Substitutions in a minibinder against a phosphoesterase from Clostridia bacterium

Target sequence: MTIVVASDSHYARAMLMNLAEEIRRRGDIDAVIHLGDMEGDAEWLRGRLTIPVYSVPGNCDMKFNAPAEVVATLGGVKVMMCHGHAQRVKYTLDPLAYRAMELGVSVALFGHTHARCLRNEGGVLLLNPGALKDGRYALIEIENGDIKMPRLLEL

Starting binder sequence: GPNPNPHLRYIFHLPDGTEITVEVHKGKIKVTVKKSPENPDAEYEIEVEYDPSKPTFKMKSKKLPKKQ

The two are predicted to dock like this:
Amino acid sequence: MTIVVASDSHYARAMLMNLAEEIRRRGDIDAVIHLGDMEGDAEWLRGRLTIPVYSVPGNCDMKFNAPAEVVATLGGVKVMMCHGHAQRVKYTLDPLAYRAMELGVSVALFGHTHARCLRNEGGVLLLNPGALKDGRYALIEIENGDIKMPRLLEL
Amino acid sequence: GPNPNPHLRYIFHLPDGTEITVEVHKGKIKVTVKKSPENPDAEYEIEVEYDPSKPTFKMKSKKLPKKQ
Repeated sequence: MTIVVASDSHYARAMLMNLAEEIRRRGDIDAVIHLGDMEGDAEWLRGRLTIPVYSVPGNCDMKFNAPAEVVATLGGVKVMMCHGHAQRVKYTLDPLAYRAMELGVSVALFGHTHARCLRNEGGVLLLNPGALKDGRYALIEIENGDIKMPRLLEL
Repeated sequence: GPNPNPHLRYIFHLPDGTEITVEVHKGKIKVTVKKSPENPDAEYEIEVEYDPSKPTFKMKSKKLPKKQ
């Protein structure tokens, strides 16, 4: 199972189009995860893709009727999705790591900082793909309940 | 292809500290409410909209007035 992780697209249409084309070119992407800023960009991707698009709102989305966190079991791996603003990831990753352990996940995906991050904290993999508006995204690969080393990529 | 019905938990934080978890598994939906210690008597009317094909999940909540 191969999953595209993107965040902080901020209405950058050219980068959204390039990401959608890369997904179509590969043909092996099973899902997209969009981590917010902006939810409207996740909806734009849903309109152009035939694979599932998971999303959470960012701090700029101002939505209270959307989930703050999503936990999905994908390929036997529990994956947490959040934007990271409520977890204060610009200051420290400790609240995010503690929340991920509380939720029992192996992977916590976040954005908000626009800075790529890949860290292991207490057995939880913390991943920020960077900002899609800057052409950055990540791939995670899951086989038989195991996650391979994520790839931090550019368009 | 991928699992069309993965185990999902959608977690909502209400302004009063109430946490609502909507769990979706094998086509079944379970709602759990964790009340805030600061607002233990608050009651909510909850309306959900789920599209499994996208997927999308939206929730509306309305705090109910206290009864005497």

The site centred on the target strand running from A68 to L74 and the preceding loop, N65 to P67. The first strand of the 68-residue binder lay alongside it, with backbone hydrogen bonds joining binder H7, R9 and I11 to the target. Binder L8, Y10 and F12 pointed from one face of this strand toward target Y54, A72, V70, P67 and A66, while R9 and I11 on the other face reached target V71, E69 and L103. A binder loop containing K54 and P55 lay against target R46 and P52 to Y54. All structures and binding effects described here were computed, not measured.

The first variant, R9W, had a positive predicted effect. Binder R9 had packed against target V71 and hydrogen-bonded to the backbone of target L103. Tryptophan gave up that bond but kept the V71 packing and the backbone pairing, and it also packed against target K78. A broad indole probably suited the nonpolar surface of valine and the lysine stem, and it removed a positive charge near that lysine. Although binder P55 lost a backbone hydrogen bond to target R46, this variant became the best design so far.

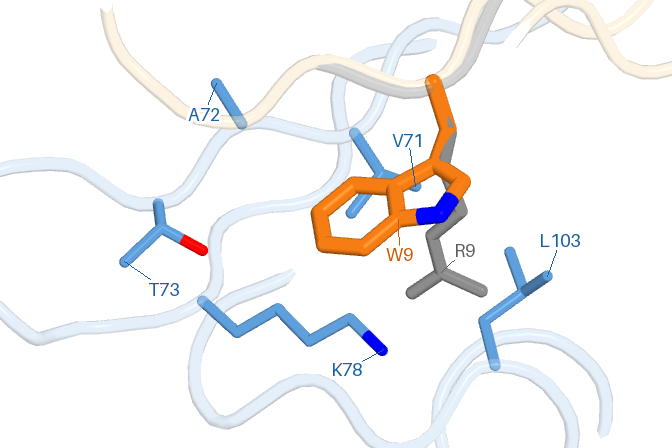
R9W with target V71, A72, T73, K78 and L103; the old side chain is gray, the new one orange and the target residues blue. Throughout, dashed lines are the polar contacts of just the one model drawn; the text goes by what most predictions agree on, which may be fewer bonds.

For F12Y, the predicted effect was negative. Binder F12, in the first strand, packed against target A66 and P67. Tyrosine kept both and added target N65, and binder E19 moved away from the like charge of target E69. Neither change explains the setback, and the substitution was dropped.

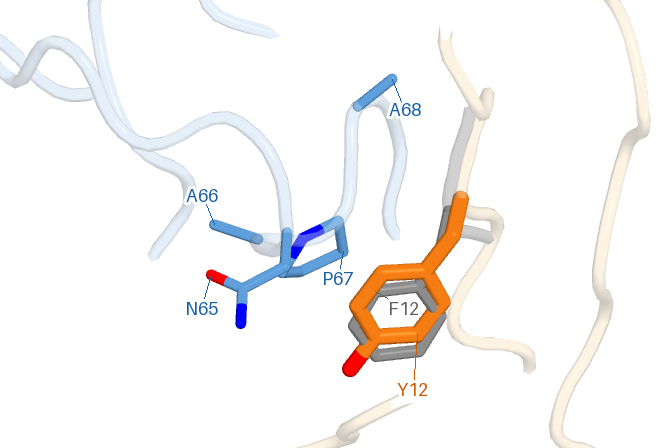
F12Y with target N65, A66, P67 and A68.

Y10F was predicted to be neutral and was not kept. Both rings packed against target P67 and V70, which suggests that this strand position worked through its ring and gained little from the hydroxyl.

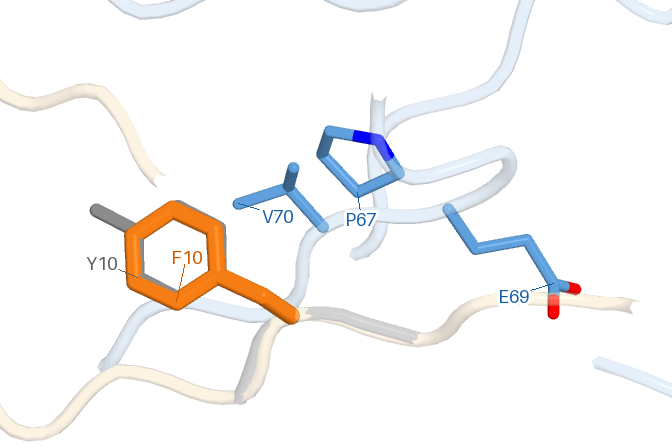
Y10F with target P67, E69 and V70.

P55Y made no appreciable difference to predicted binding. In the binder loop, proline had rested on target P52 and Y54, whereas tyrosine only grazed target R46. Binder K54 lost its backbone hydrogen bond to target V53 but packed against target E43, and binder F12 reached target N65. The gains may have offset the losses, and proline was retained.

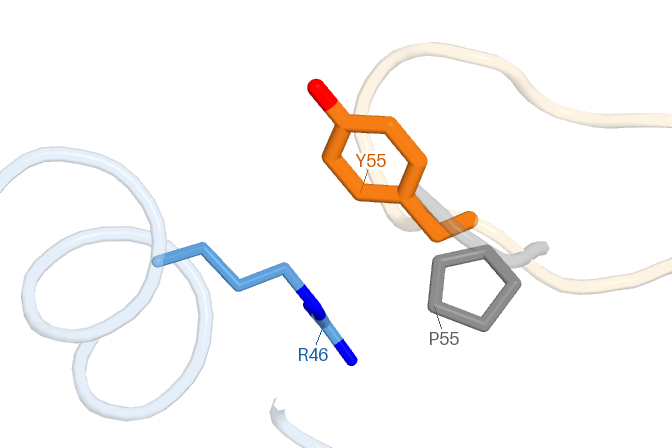
P55Y with target R46, the old binder superimposed on the new pose.

The pair H7F/F57Y had a strongly negative predicted effect. Binder position 7, just before the first strand, kept its backbone hydrogen bond to target T73. In the fifth binder strand, F57 had only brushed target N65 and P67, while tyrosine packed against P67; binder F12 also gained contact with N65. These contacts do not account for so large a loss, and neither substitution could be blamed individually.

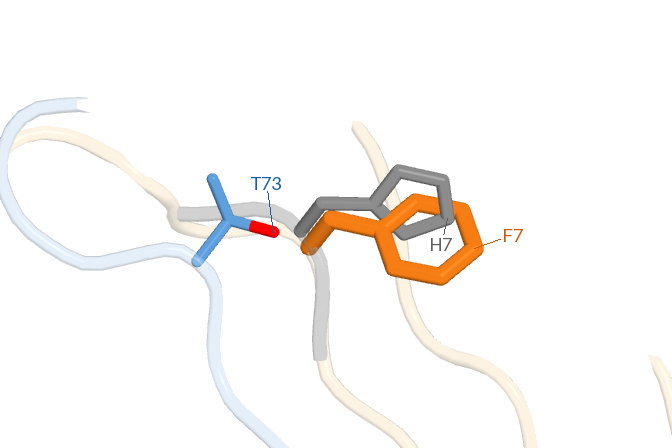
H7F with target T73.

With L8Y, the predicted effect was negative. Binder L8 packed against target Y54 and A72, and tyrosine did the same while adding a hydrogen bond to Y54. However, binder K54 lost its backbone bond to target V53, and binder P55 left target P52. The rigid, bulkier ring may have fitted this space less well than an aliphatic chain, despite the extra bond.

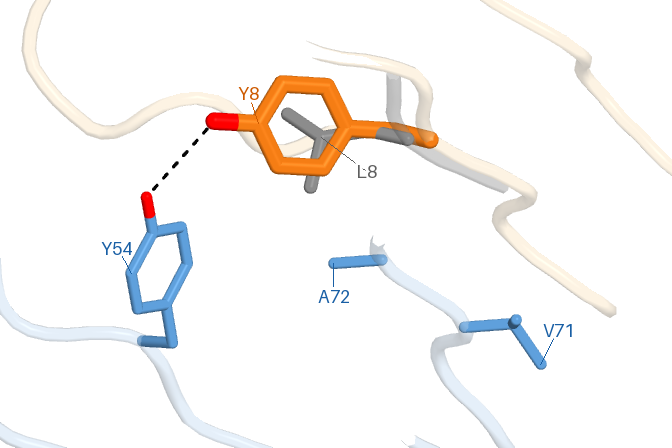
L8Y with target Y54, V71 and A72.

Y10F/F57V produced a positive predicted effect and became the best design so far, carrying R9W with it. Binder F10 packed against target P67 and V70 as tyrosine had, and V57 made only glancing contact with P67. Elsewhere, binder F12 gained packing against target N65, binder K34 formed a salt bridge with target E102, and binder M59 lost its backbone bond to N65. Since Y10F alone had been neutral, the gain probably came from F57V or from the combination. A smaller, strand-favoring valine may have let neighboring residues settle against the target.

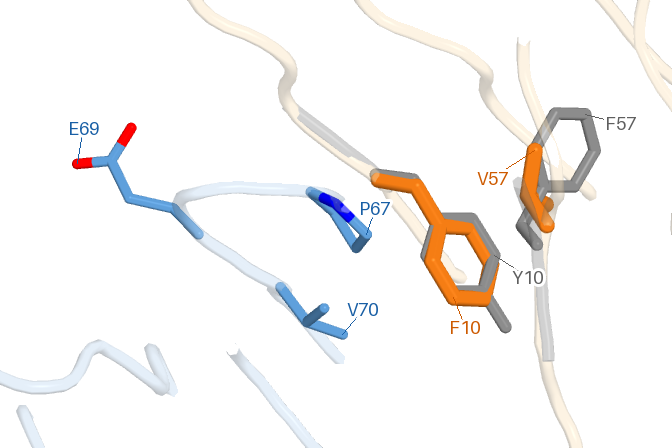
Y10F/F57V with target P67, E69 and V70.

The predicted effect of F12D was strongly negative. Phenylalanine had covered target N65, A66 and P67, but with aspartate the binder could not be placed reliably. A short, charged side chain presumably could not replace that packing and would be costly to strip of water there.

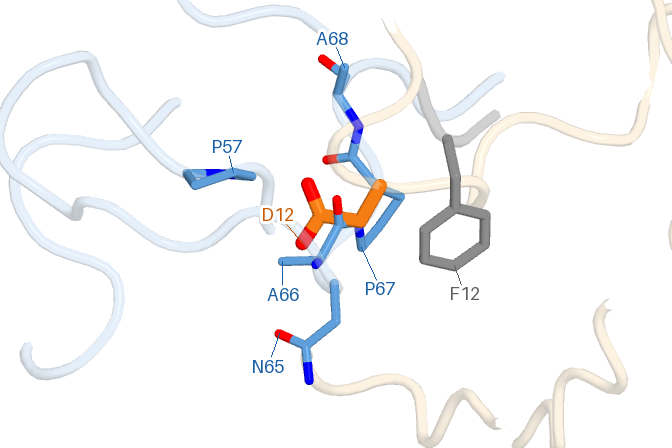
F12D with target P57, N65, A66, P67 and A68, the variant superimposed on the earlier pose.

F10W had a negative predicted effect. Tryptophan still packed against target P67 and V70, but binder H13 lost its hydrogen bond to target E69, and the salt bridge from binder K34 to target E102 disappeared. Binder E19 also moved away from E69. The larger ring may have shifted the binder slightly, so the tryptophan favored at position 9 did not suit the opposite face of the strand.

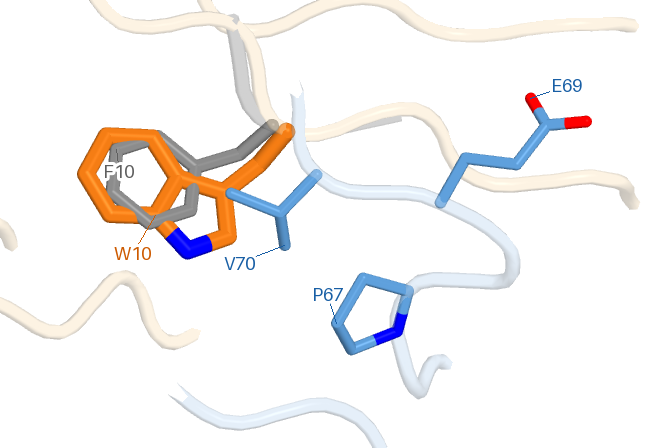
F10W with target P67, E69 and V70.

F12Y, now tested alongside F10 and V57, was neutral in its predicted effect. Tyrosine matched the packing of phenylalanine against target N65, A66 and P67, although binder K34 lost its salt bridge to target E102. The hydroxyl thus offered no predicted benefit in either background, and F12 stayed.

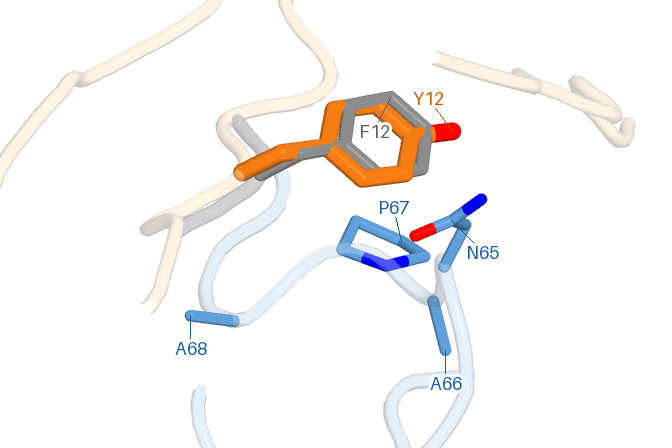
F12Y with target N65, A66, P67 and A68.

N3R left predicted binding essentially unchanged. In the N-terminal loop of the binder, asparagine had just reached target M1, and arginine found no stable partner. The salt bridge from binder K34 to target E102 was again absent, which suggests that it contributed little.

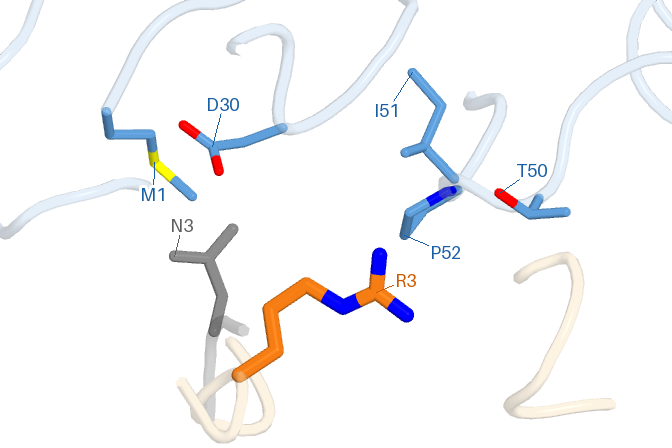
N3R with target M1, D30, T50, I51 and P52.

For G1Y/K54N, the predicted effect was negative. Binder G1 had lightly touched target D30, while tyrosine made no lasting contact. In the best design so far, binder K54 formed a salt bridge with target E43. Neutral asparagine lost this but kept the packing against target R46 and the backbone bond to target V53, and binder P55 came away from target P52. A loosened loop is a possible cause, but the two substitutions were not tested separately.

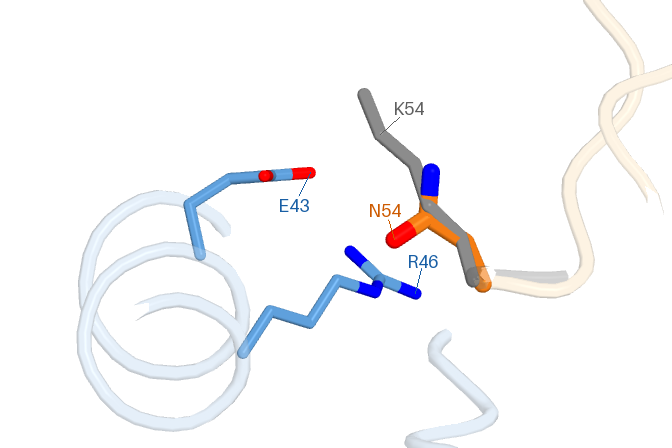
K54N with target E43 and R46.

L8M had little predicted effect and was not adopted. Methionine packed against target Y54 and A72 as leucine had, and binder P6 also reached Y54, while binder E19 moved away from target E69. Binder K54 and P55 lost their contacts with target V53 and P52, just as with L8Y, so those losses alone probably did not explain the tyrosine result. A flexible, nonpolar side chain appeared to be accommodated more easily than the phenol ring.

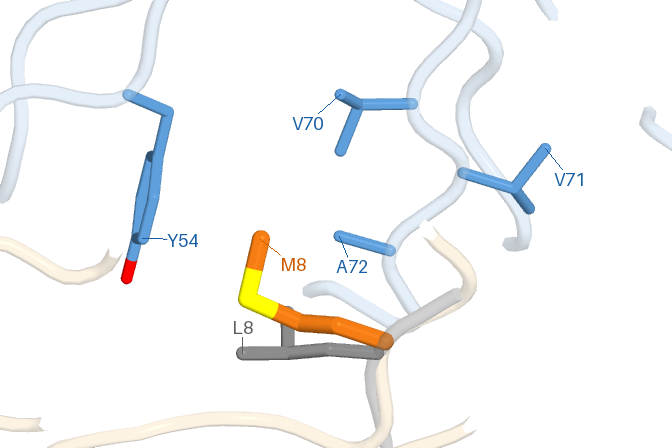
L8M with target Y54, V70, V71 and A72.

A strongly negative effect was predicted for W9D. The binder adopted a different pose, in which the backbone of position 9 bonded to target T73 instead of V71, and the packing against target V71 and K78 was gone. Aspartate lacks the nonpolar surface of tryptophan or the arginine stem, and it is a poor strand former. Either could have undermined the original pairing.

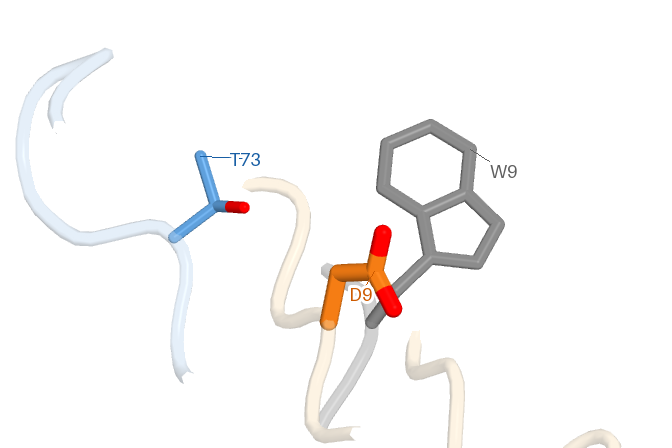
W9D with target T73, the old binder superimposed on the new pose.

L8A/F12M gave a strongly negative predicted effect, with no dependable placement of the binder. Binder L8 had packed against target Y54 and A72, and F12 against target N65 to P67. Shortening one side chain and removing the ring from the other probably weakened packing at both ends of the strand, although the share of each is unknown.

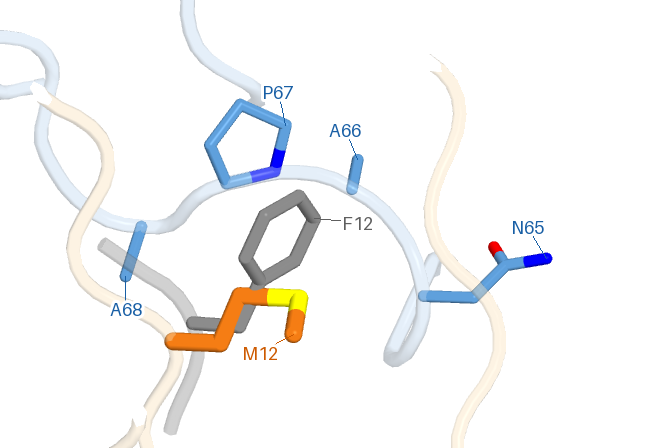
F12M with target N65, A66, P67 and A68, the variant superimposed on the earlier pose.

The predicted effect of M59L was negligible. In the fifth binder strand, methionine made marginal contact with target N65, and leucine restored the backbone hydrogen bond to it. This peripheral bond apparently added little, and methionine remained.

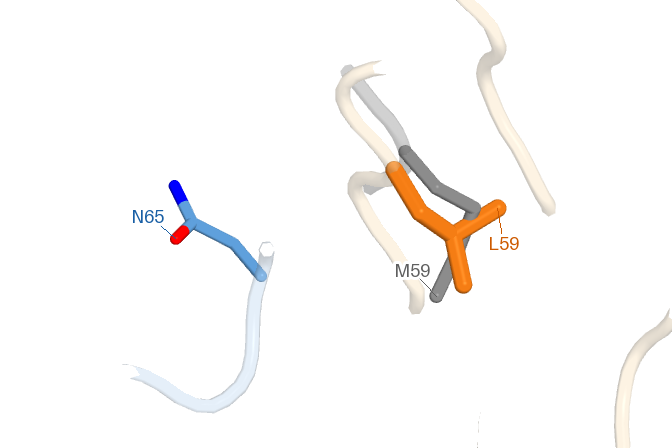
M59L with target N65.

With F10M, the effect on predicted binding was negative. Methionine still packed against target P67 and V70, and the only contact lost was the apparently dispensable salt bridge from binder K34 to target E102. The contacts therefore explain little, but the series at position 10 suggests that a single flat ring fitted better than a flexible chain or a larger indole.

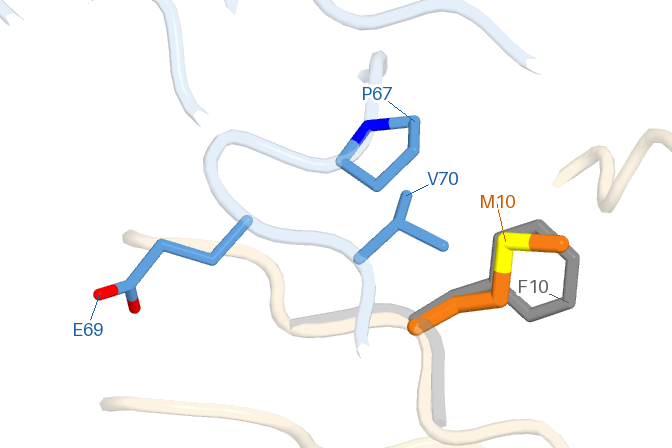
F10M with target P67, E69 and V70.

N3D was neutral in the predictions. Aspartate, like asparagine, only skimmed target M1, and binder K54 lost its salt bridge to target E43 at no evident cost. Position 3 thus tolerated either charge, as expected at the fringe of an interface.

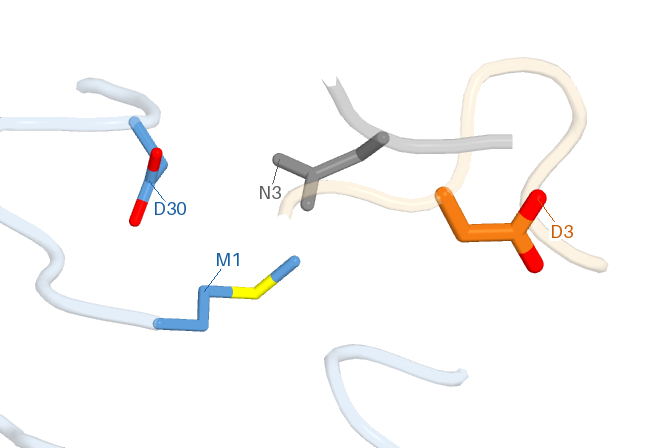
N3D with target M1 and D30.

I11V/F12Y had a negative predicted effect. Binder V11 kept the backbone bonds to target A68 and E69 and the packing against E69 but, being one carbon smaller, no longer reached target L103. Tyrosine at position 12 preserved the packing against target N65 to P67. Binder H13 lost its hydrogen bond to E69, binder E19 moved away from that residue, and binder K34 parted from target E102. Because F12Y alone had been neutral in this background, I11V was the likelier cause, possibly through the lost L103 contact.

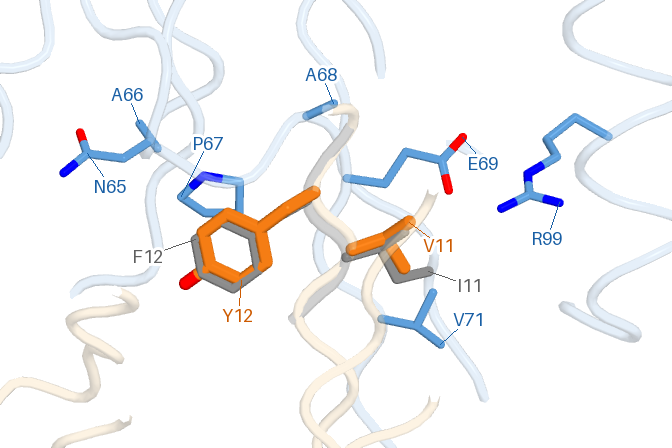
I11V/F12Y with target N65, A66, P67, A68, E69, V71 and R99.

The best design overall was R9W/Y10F/F57V. Its predicted binding was much better than that of the starting design, and its interface was modelled with confidence.

Final binder sequence: GPNPNPHLWFIFHLPDGTEITVEVHKGKIKVTVKKSPENPDAEYEIEVEYDPSKPTVKMKSKKLPKKQ

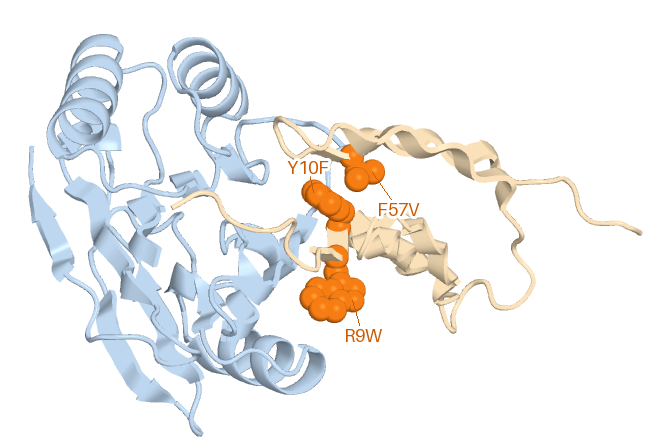
The final complex, with the target in pale blue, the binder in pale orange and the side chains that differ from the start as orange spheres.

The predictions favored a binder strand paired with target A68 to T73 through the backbone of positions 7, 9 and 11, with well-fitted nonpolar side chains on both faces. On one face, they favored leucine or methionine at position 8 against target Y54 and A72, a single aromatic ring at position 10 against target P67 and V70, and phenylalanine at position 12 against target N65 to P67. On the other, they favored tryptophan at position 9 over target V71 and K78, and probably isoleucine at position 11 to reach target L103. Valine at position 57 was favored in combination with F10. The hydrogen bond from binder H13 to target E69 may also be worth preserving, since both variants that lost it had negative predicted effects.

The predictions disfavored aspartate at positions 9 and 12 most clearly, along with the pairs L8A/F12M and H7F/F57Y. Tyrosine at position 8, tryptophan or methionine at position 10, and G1Y/K54N were also unfavorable. The substitutions tried at positions 3, 55 and 59 mattered little, as did the salt bridges to target E43 and E102. Additional peripheral contacts appeared less useful than side chains of suitable size and shape along the paired strand.